Designing a minibinder against a Chryseobacterium sorting domain

A tyrosine stands out on the target's strands, its ring offering a packing surface and its hydroxyl a hydrogen-bond partner. The site also includes a valine, several polar and charged side chains, and a loop of small residues. The target is a secretion system C-terminal sorting domain-containing protein from Chryseobacterium.

Target sequence: MNTVNQTDILIYPNPVKSILNVKNVSKKAKYTIYSAAGQVISSGVILNNKIDVSRLINGLYVIDIDDVQGTAQRKFIKE

The 66-residue binder faces it with two helices and their connecting loop.

Starting sequence: SSRRRRLARQVRRFARTIERRIRRAIRAFARAPDGSGAAARASRRLRRLIRGYDGLLDLLRDILSS

This is the structural model for those sequences.
Amino acid sequence: MNTVNQTDILIYPNPVKSILNVKNVSKKAKYTIYSAAGQVISSGVILNNKIDVSRLINGLYVIDIDDVQGTAQRKFIKE
Amino acid sequence: SSRRRRLARQVRRFARTIERRIRRAIRAFARAPDGSGAAARASRRLRRLIRGYDGLLDLLRDILSS
Repeated sequence: MNTVNQTDILIYPNPVKSILNVKNVSKKAKYTIYSAAGQVISSGVILNNKIDVSRLINGLYVIDIDDVQGTAQRKFIKE
Repeated sequence: SSRRRRLARQVRRFARTIERRIRRAIRAFARAPDGSGAAARASRRLRRLIRGYDGLLDLLRDILSS
């Protein structure tokens, strides 16, 4: 059962090299990226359905996406 | 101004506690298999903790700007 918070927020590609695309978000959506250890790495507003992750070191990350229809957490691998 | 600084310090201490709990929930979510009950539980805990943390940051801003 998929209990994604009312929208099917999708991030791609995974793994990602430079630009993480975010689908099914409003223009007001915000994000926070955490390392796998839980440290905040970056945060901001999602502009043009894209997040520049080119400066992240390779590894596993968690992204929290906070939008008007709710919040979602996703994992992605930076390479 | 002394009272405001004392209140701000107390709010910061509580916020640091919530930060530690967020870090633990992130680690749990990262380790949990996708689609598992453990992932869902960690996600729900994260949503609650992040909402609470944001509220504390709003409070801190109000204290420091008053």

All structures and outcomes here are computed rather than measured, so every statement about binding is a prediction. Each design is made from the baseline, the best so far, and compared with it.

1. p.Ile26Asn + p.Ile50Asn replaces a helix 1 isoleucine lying against target Tyr34, Gly38 and Val62, and a helix 2 isoleucine against target Asp64. The prediction is a large regression from the baseline, with no reliable pose. Burying a polar amide at position 26 is probably costly, though the two changes cannot be separated.

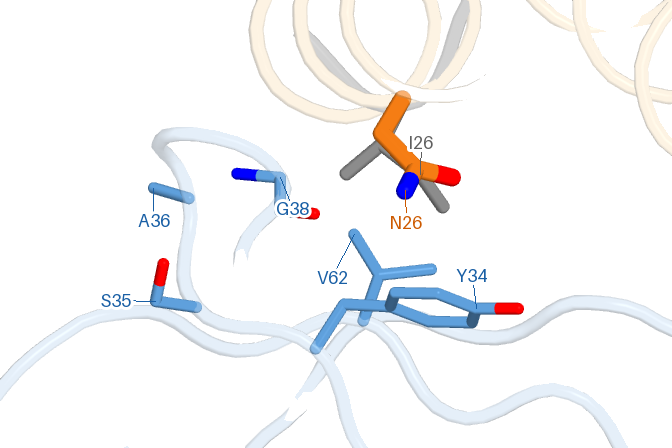
p.Ile26Asn overlaid on the earlier pose, with the old side chain gray, the new one orange, and target Tyr34, Gly38 and Val62 blue. Throughout, dashed lines are the polar contacts of just the one model drawn; some don't hold up in repeat predictions, and the text doesn't count them.

2. p.Leu46Phe enlarges a helix 2 residue that grazes target Gln73. The binder is predicted to hold on more loosely than the baseline does. The ring reaches target Tyr34, Asp64 and Gln73, but binder Ile22 loses Tyr34 and binder Ile50 loses Asp64, suggesting that it displaces useful packing.

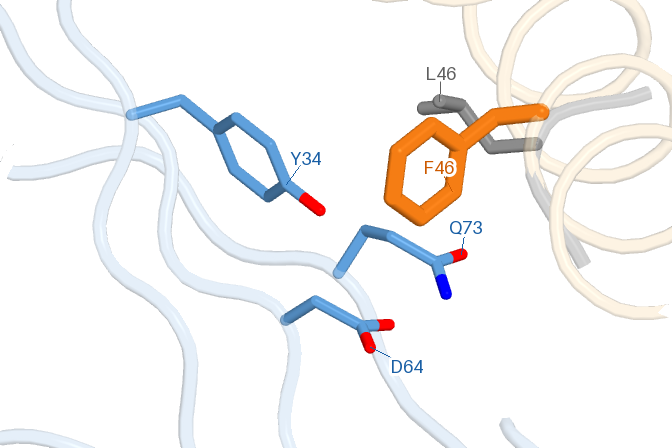
p.Leu46Phe beside target Tyr34, Asp64 and Gln73.

3. p.Asp34Tyr + p.Ser43Ile alters the binder loop's salt-bridge partner for target Lys75 and helix 2's hydrogen-bond partner for target Gln73. This variant is modelled as a severely compromised binder. No dependable pose emerges, plausibly because neither replacement can reproduce the original polar link.

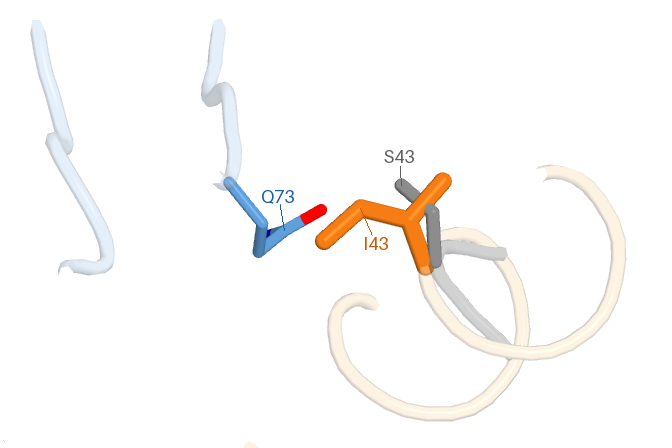
p.Ser43Ile overlaid on the earlier pose, near target Gln73.

4. p.Arg27His + p.Ala30Pro acts on helix 1, where Arg27 touches target Ala37 and hydrogen-bonds to its backbone, while Ala30's backbone bonds to target Lys75. The computed result is a steep regression, without a trustworthy pose. Histidine may be too short, and proline may distort the helix.

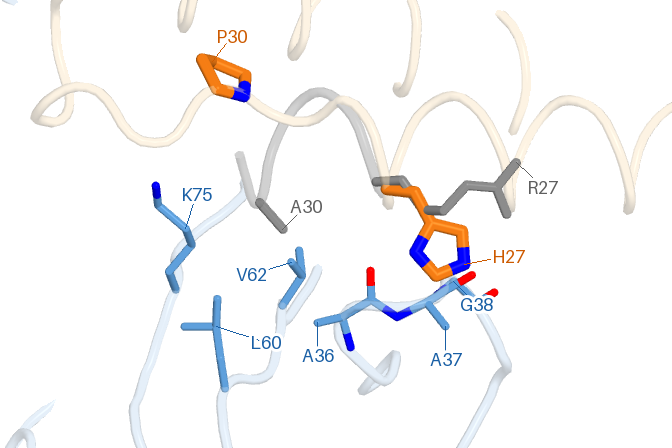
p.Arg27His + p.Ala30Pro overlaid on the earlier pose, with target Ala37, Leu60 and Lys75.

5. p.Phe29Leu + p.Ala32Met replaces the helix 1 ring resting on target Val62, Gln73, Arg74 and Lys75, and a loop alanine whose backbone bonds to that lysine. The binder is expected to hold on far more loosely. It cannot be placed reliably, so lost ring packing and a crowded loop are only possible explanations.

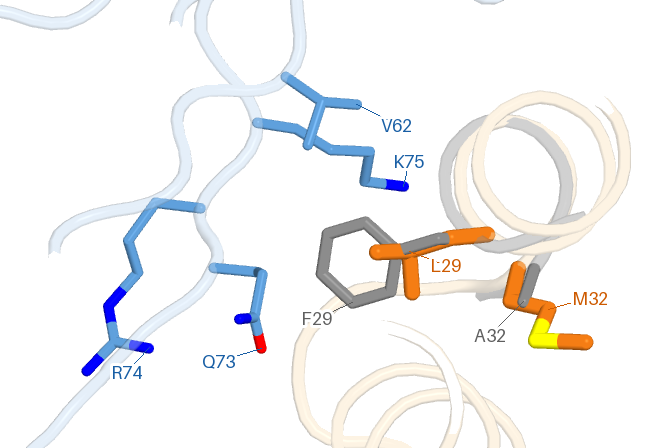
p.Phe29Leu + p.Ala32Met with target Val62, Gln73, Arg74 and Lys75.

6. p.Arg27Ser shortens the residue bonded to the backbone of target Ala37. The variant is predicted to be a compromised binder. Serine only brushes target Ala36, and binder Ile22 loses target Tyr34. Arginine's reach apparently helps secure the target loop.

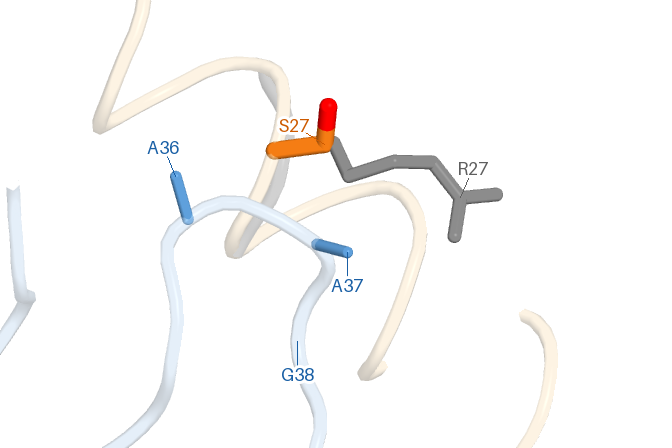
p.Arg27Ser beside target Ala36, Ala37 and Gly38.

7. p.Ile26Val + p.Asp54His trims the residue against target Tyr34, Gly38 and Val62 and replaces a helix 2 aspartate with no persistent contact. The prediction is a large improvement, and both changes enter the baseline. Val26 keeps the same partners and His54 grazes target Asp66, although binder Ala30 loses its bond to target Lys75. Valine may fit more comfortably, or removing a negative charge near target Asp64 and Asp66 may relieve repulsion.

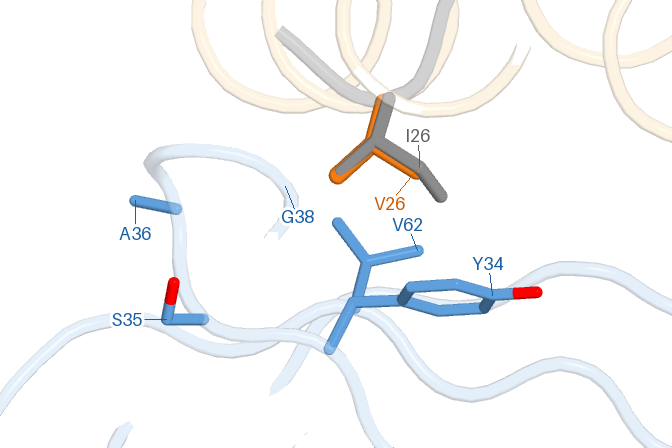
p.Ile26Val with target Tyr34, Gly38 and Val62.

8. p.Val26Gly + p.Phe29Tyr alters both binder residues resting on target Val62; Phe29 now also has a backbone hydrogen bond to target Lys75. The modelled hold is far looser than the baseline's, with no convincing pose. Glycine removes packing and favors helices poorly, while the added hydroxyl may not fit.

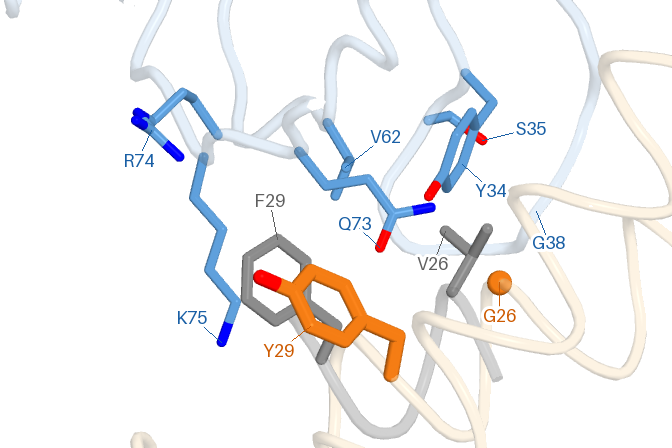
p.Val26Gly + p.Phe29Tyr with target Tyr34, Val62 and Lys75.

9. p.Val26Leu + p.Arg27Met changes the helix 1 neighbors touching target Tyr34, Val62, Gly38 and Ala37. The variant is computed to be a badly compromised binder, and its placement is uncertain. Methionine cannot donate arginine's hydrogen bond, and leucine's branching may suit this patch less well.

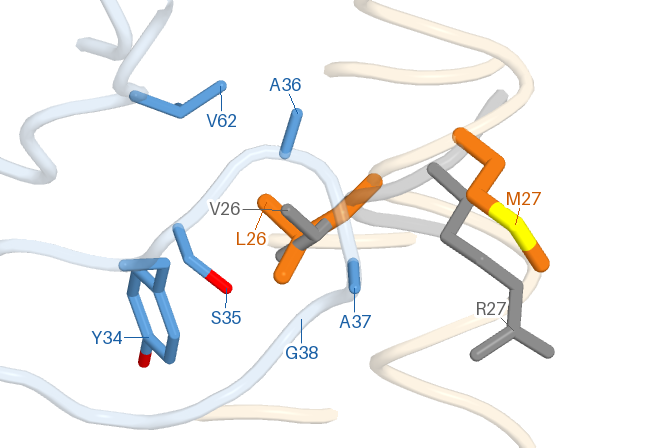
p.Val26Leu + p.Arg27Met with target Tyr34, Ala37, Gly38 and Val62.

10. p.Phe29Val + p.Asp34Leu + p.Arg47Asp replaces the helix 1 ring, the salt-bridge partner of target Lys75, and a helix 2 arginine skimming target Thr71 and Gln73. Predicted binding is essentially unchanged, and the baseline stays. Val29 keeps only target Val62, Leu34 lies against Lys75, and Asp47 hydrogen-bonds to Thr71 and Gln73 despite nearing target Asp64. Binder Ala30 regains its Lys75 bond, while binder Ser43 loses its Gln73 bond. Gains and losses may cancel.

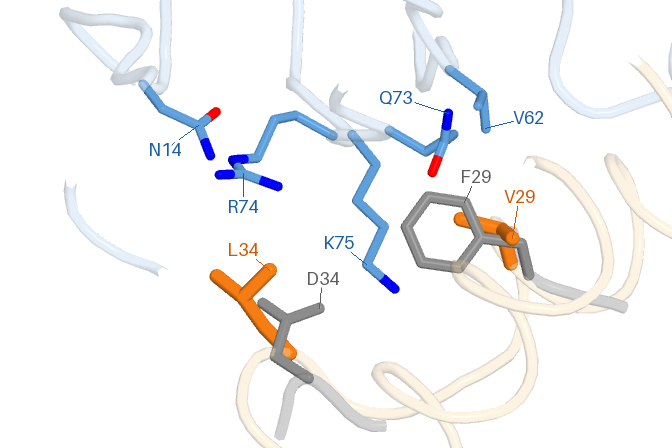
p.Phe29Val + p.Asp34Leu with target Val62, Gln73 and Lys75.

11. p.Phe29Trp enlarges the ring spanning target Val62 and Gln73 through Lys75. A large regression is predicted. Tryptophan keeps those contacts and binder His54 gains a hydrogen bond to target Asp64, but binder Ser43 loses its bond to Gln73. The bulk may disturb that region, though the contacts hardly explain so large a drop.

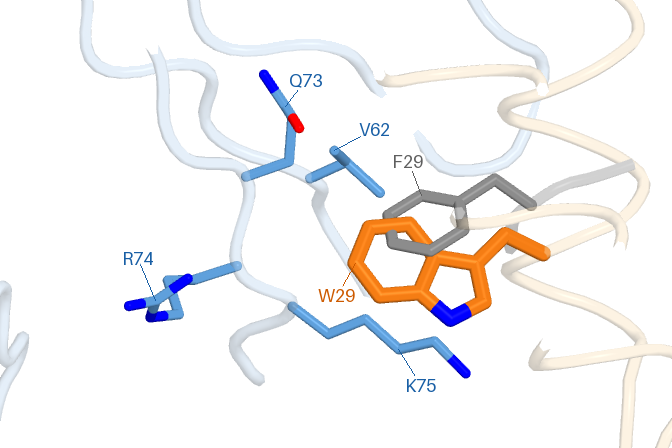
p.Phe29Trp with target Val62, Gln73, Arg74 and Lys75.

12. p.Arg27Asp reverses the charge of the residue bonded to target Ala37. The binder is predicted to hold on far more loosely. Aspartate merely grazes target Ala36; like serine it lacks reach, and its charge probably sits poorly near the loop's backbone carbonyls.

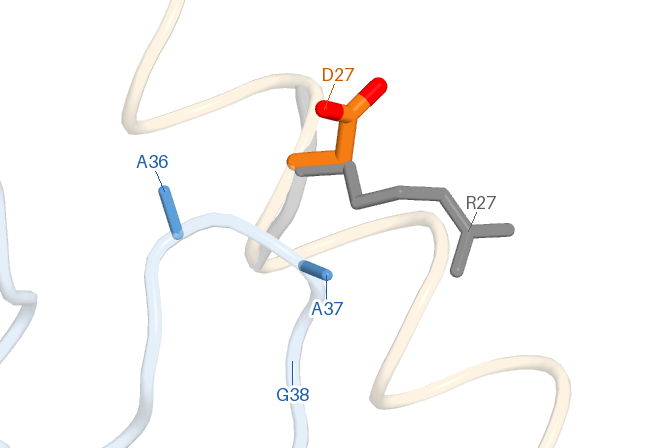
p.Arg27Asp beside target Ala36, Ala37 and Gly38.

13. p.Arg47Gly removes the side chain skimming target Thr71 and Gln73. The variant is modelled as an improved binder and becomes the baseline. Glycine retains only a faint touch on Gln73, so no new contact explains the gain. Perhaps confining the flexible arginine costs more than it returns.

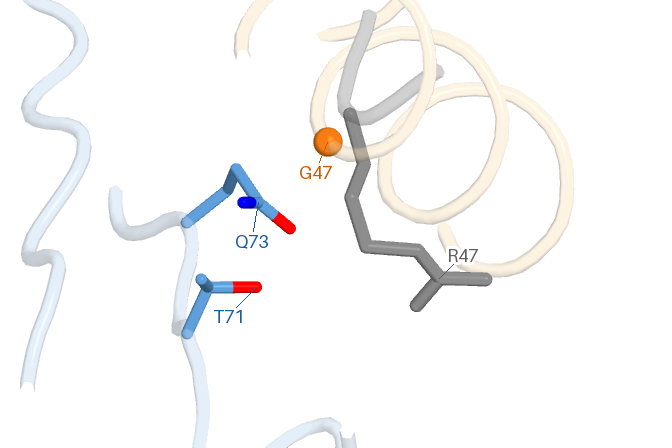
p.Arg47Gly near target Thr71 and Gln73.

14. p.Ile22Val + p.Val26Ile + p.Ser43Tyr alters two helix 1 residues against target Tyr34 and the serine bonded to target Gln73. The prediction is a regression. Positions 22 and 26 keep their partners, while Tyr43 rests on Gln73 and hydrogen-bonds to target Arg74. Binder His54 bonds to target Asp64, and binder Ile50 trades Tyr34 for Gln73, suggesting an unhelpful shift of helix 2.

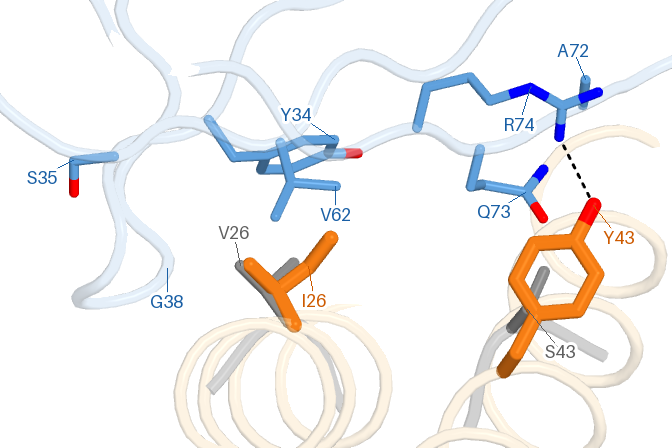
p.Val26Ile + p.Ser43Tyr with target Tyr34, Val62, Gln73 and Arg74.

15. p.Ile50Thr puts a hydroxyl where isoleucine now touches target Tyr34 and Asp64. The binder is expected to hold on about as tightly, and the baseline stays. Threonine hydrogen-bonds to Tyr34 and still touches Asp64; binder Leu46 and Arg51 gain target Tyr34 and Asp66, respectively, while binder Ala30 loses target Ala36. The new bond may just repay the cost of taking a hydroxyl out of water.

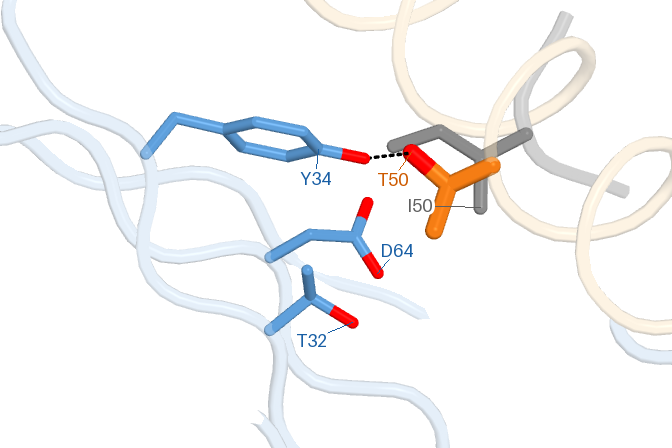
p.Ile50Thr with target Thr32, Tyr34 and Asp64.

16. p.Phe29Ala removes the ring covering target Val62 and Gln73 through Lys75. The variant is predicted to be a severely compromised binder. Alanine only brushes Lys75. Lost packing is the likely cause; valine in design 10 at least reaches Val62, and its companion changes may compensate.

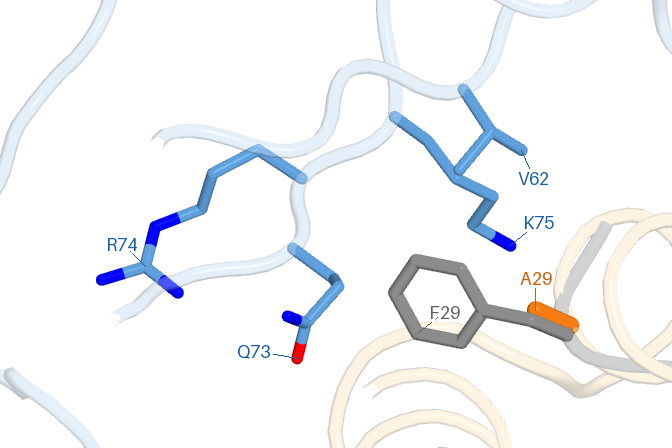
p.Phe29Ala with target Val62, Gln73, Arg74 and Lys75.

17. p.Ala30Asn + p.Ala32Ser + p.Ser43Gly changes residues contacting target Ala36, Lys75 and Gln73, respectively. The computed outcome is a large regression. Asn30 bonds to the Ala36 backbone and touches target Leu60, positions 30 and 32 make backbone bonds to Lys75, and binder Arg51 gains a salt bridge to target Asp64. Gly43, however, loses the Gln73 bond. That loss, a more flexible helix or a partly buried amide could outweigh the additions.

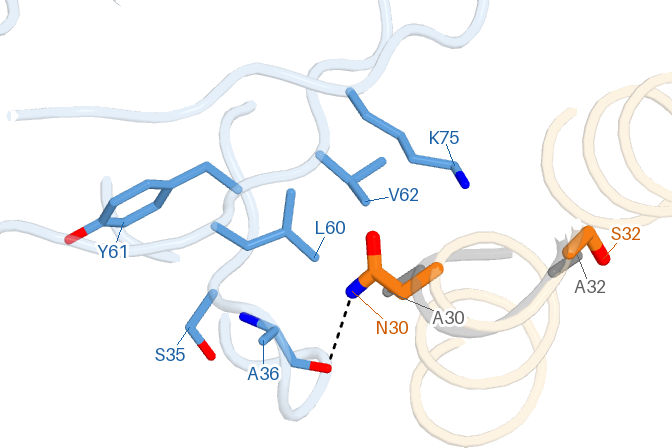
p.Ala30Asn + p.Ala32Ser with target Ala36, Leu60 and Lys75.

18. p.Glu19Leu + p.Ala30Val + p.Ile50Thr replaces a helix 1 glutamate without lasting contacts, the alanine on target Ala36, and the isoleucine on target Tyr34 and Asp64. The binder is predicted to hold on more tightly, and all three changes are kept. Leu19 grazes target Val40, Val30 meets target Leu60, and Thr50 bonds to Tyr34 while touching target Thr32 and Asp64. Binder Leu46, Arg51 and His54 gain target Tyr34, Asp66 and Thr32, respectively. Since threonine alone is neutral, the hydrophobic helix 1 changes probably contribute, perhaps in concert with it.

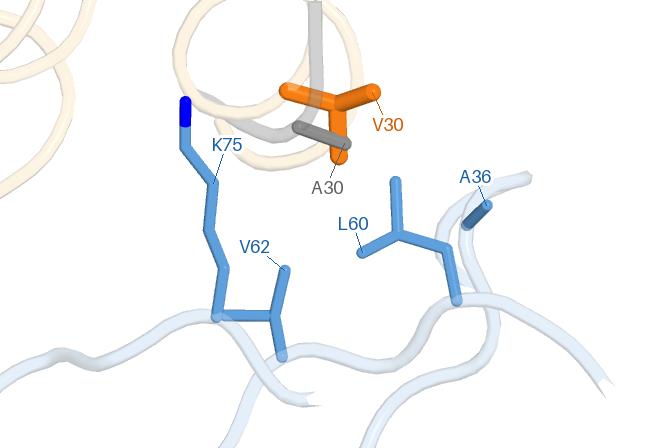
p.Ala30Val with target Ala36, Leu60, Val62 and Lys75.

Design 18 is the best overall, with a confidently modelled interface and far better predicted binding than the start. It carries p.Glu19Leu + p.Ile26Val + p.Ala30Val + p.Arg47Gly + p.Ile50Thr + p.Asp54His.

Final sequence: SSRRRRLARQVRRFARTILRRIRRAVRAFVRAPDGSGAAARASRRLGRLTRGYHGLLDLLRDILSS

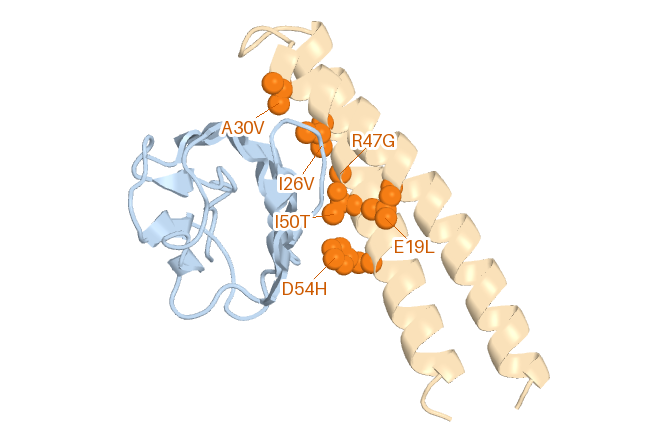
The final complex, with the target pale blue, the binder pale orange, and side chains differing from the start as orange spheres.

The predictions favor a hydrophobic helix 1 face: binder Ile22 and Val26 on target Tyr34, Phe29 across target Val62 and Gln73 through Lys75, and Val30 on target Leu60. Position 27 prefers a long hydrogen-bond donor, arginine, for the backbone of target Ala37.

Around that core, the favored design keeps binder Asp34 and the Ala32 backbone on target Lys75, and binder Ser43 on target Gln73, though no design isolates their value. Helix 2 does well with leucine at 46, glycine rather than arginine at 47, threonine or isoleucine at 50, and possibly a nonacidic residue at 54.

The predictions argue against short or acidic residues at 27, alanine or tryptophan at 29, and phenylalanine at 46. Asparagine, glycine or leucine at 26 and proline or asparagine at 30 are also suspect, though tested only in combination. Added contacts alone do not ensure better predicted binding, especially when existing ones are lost.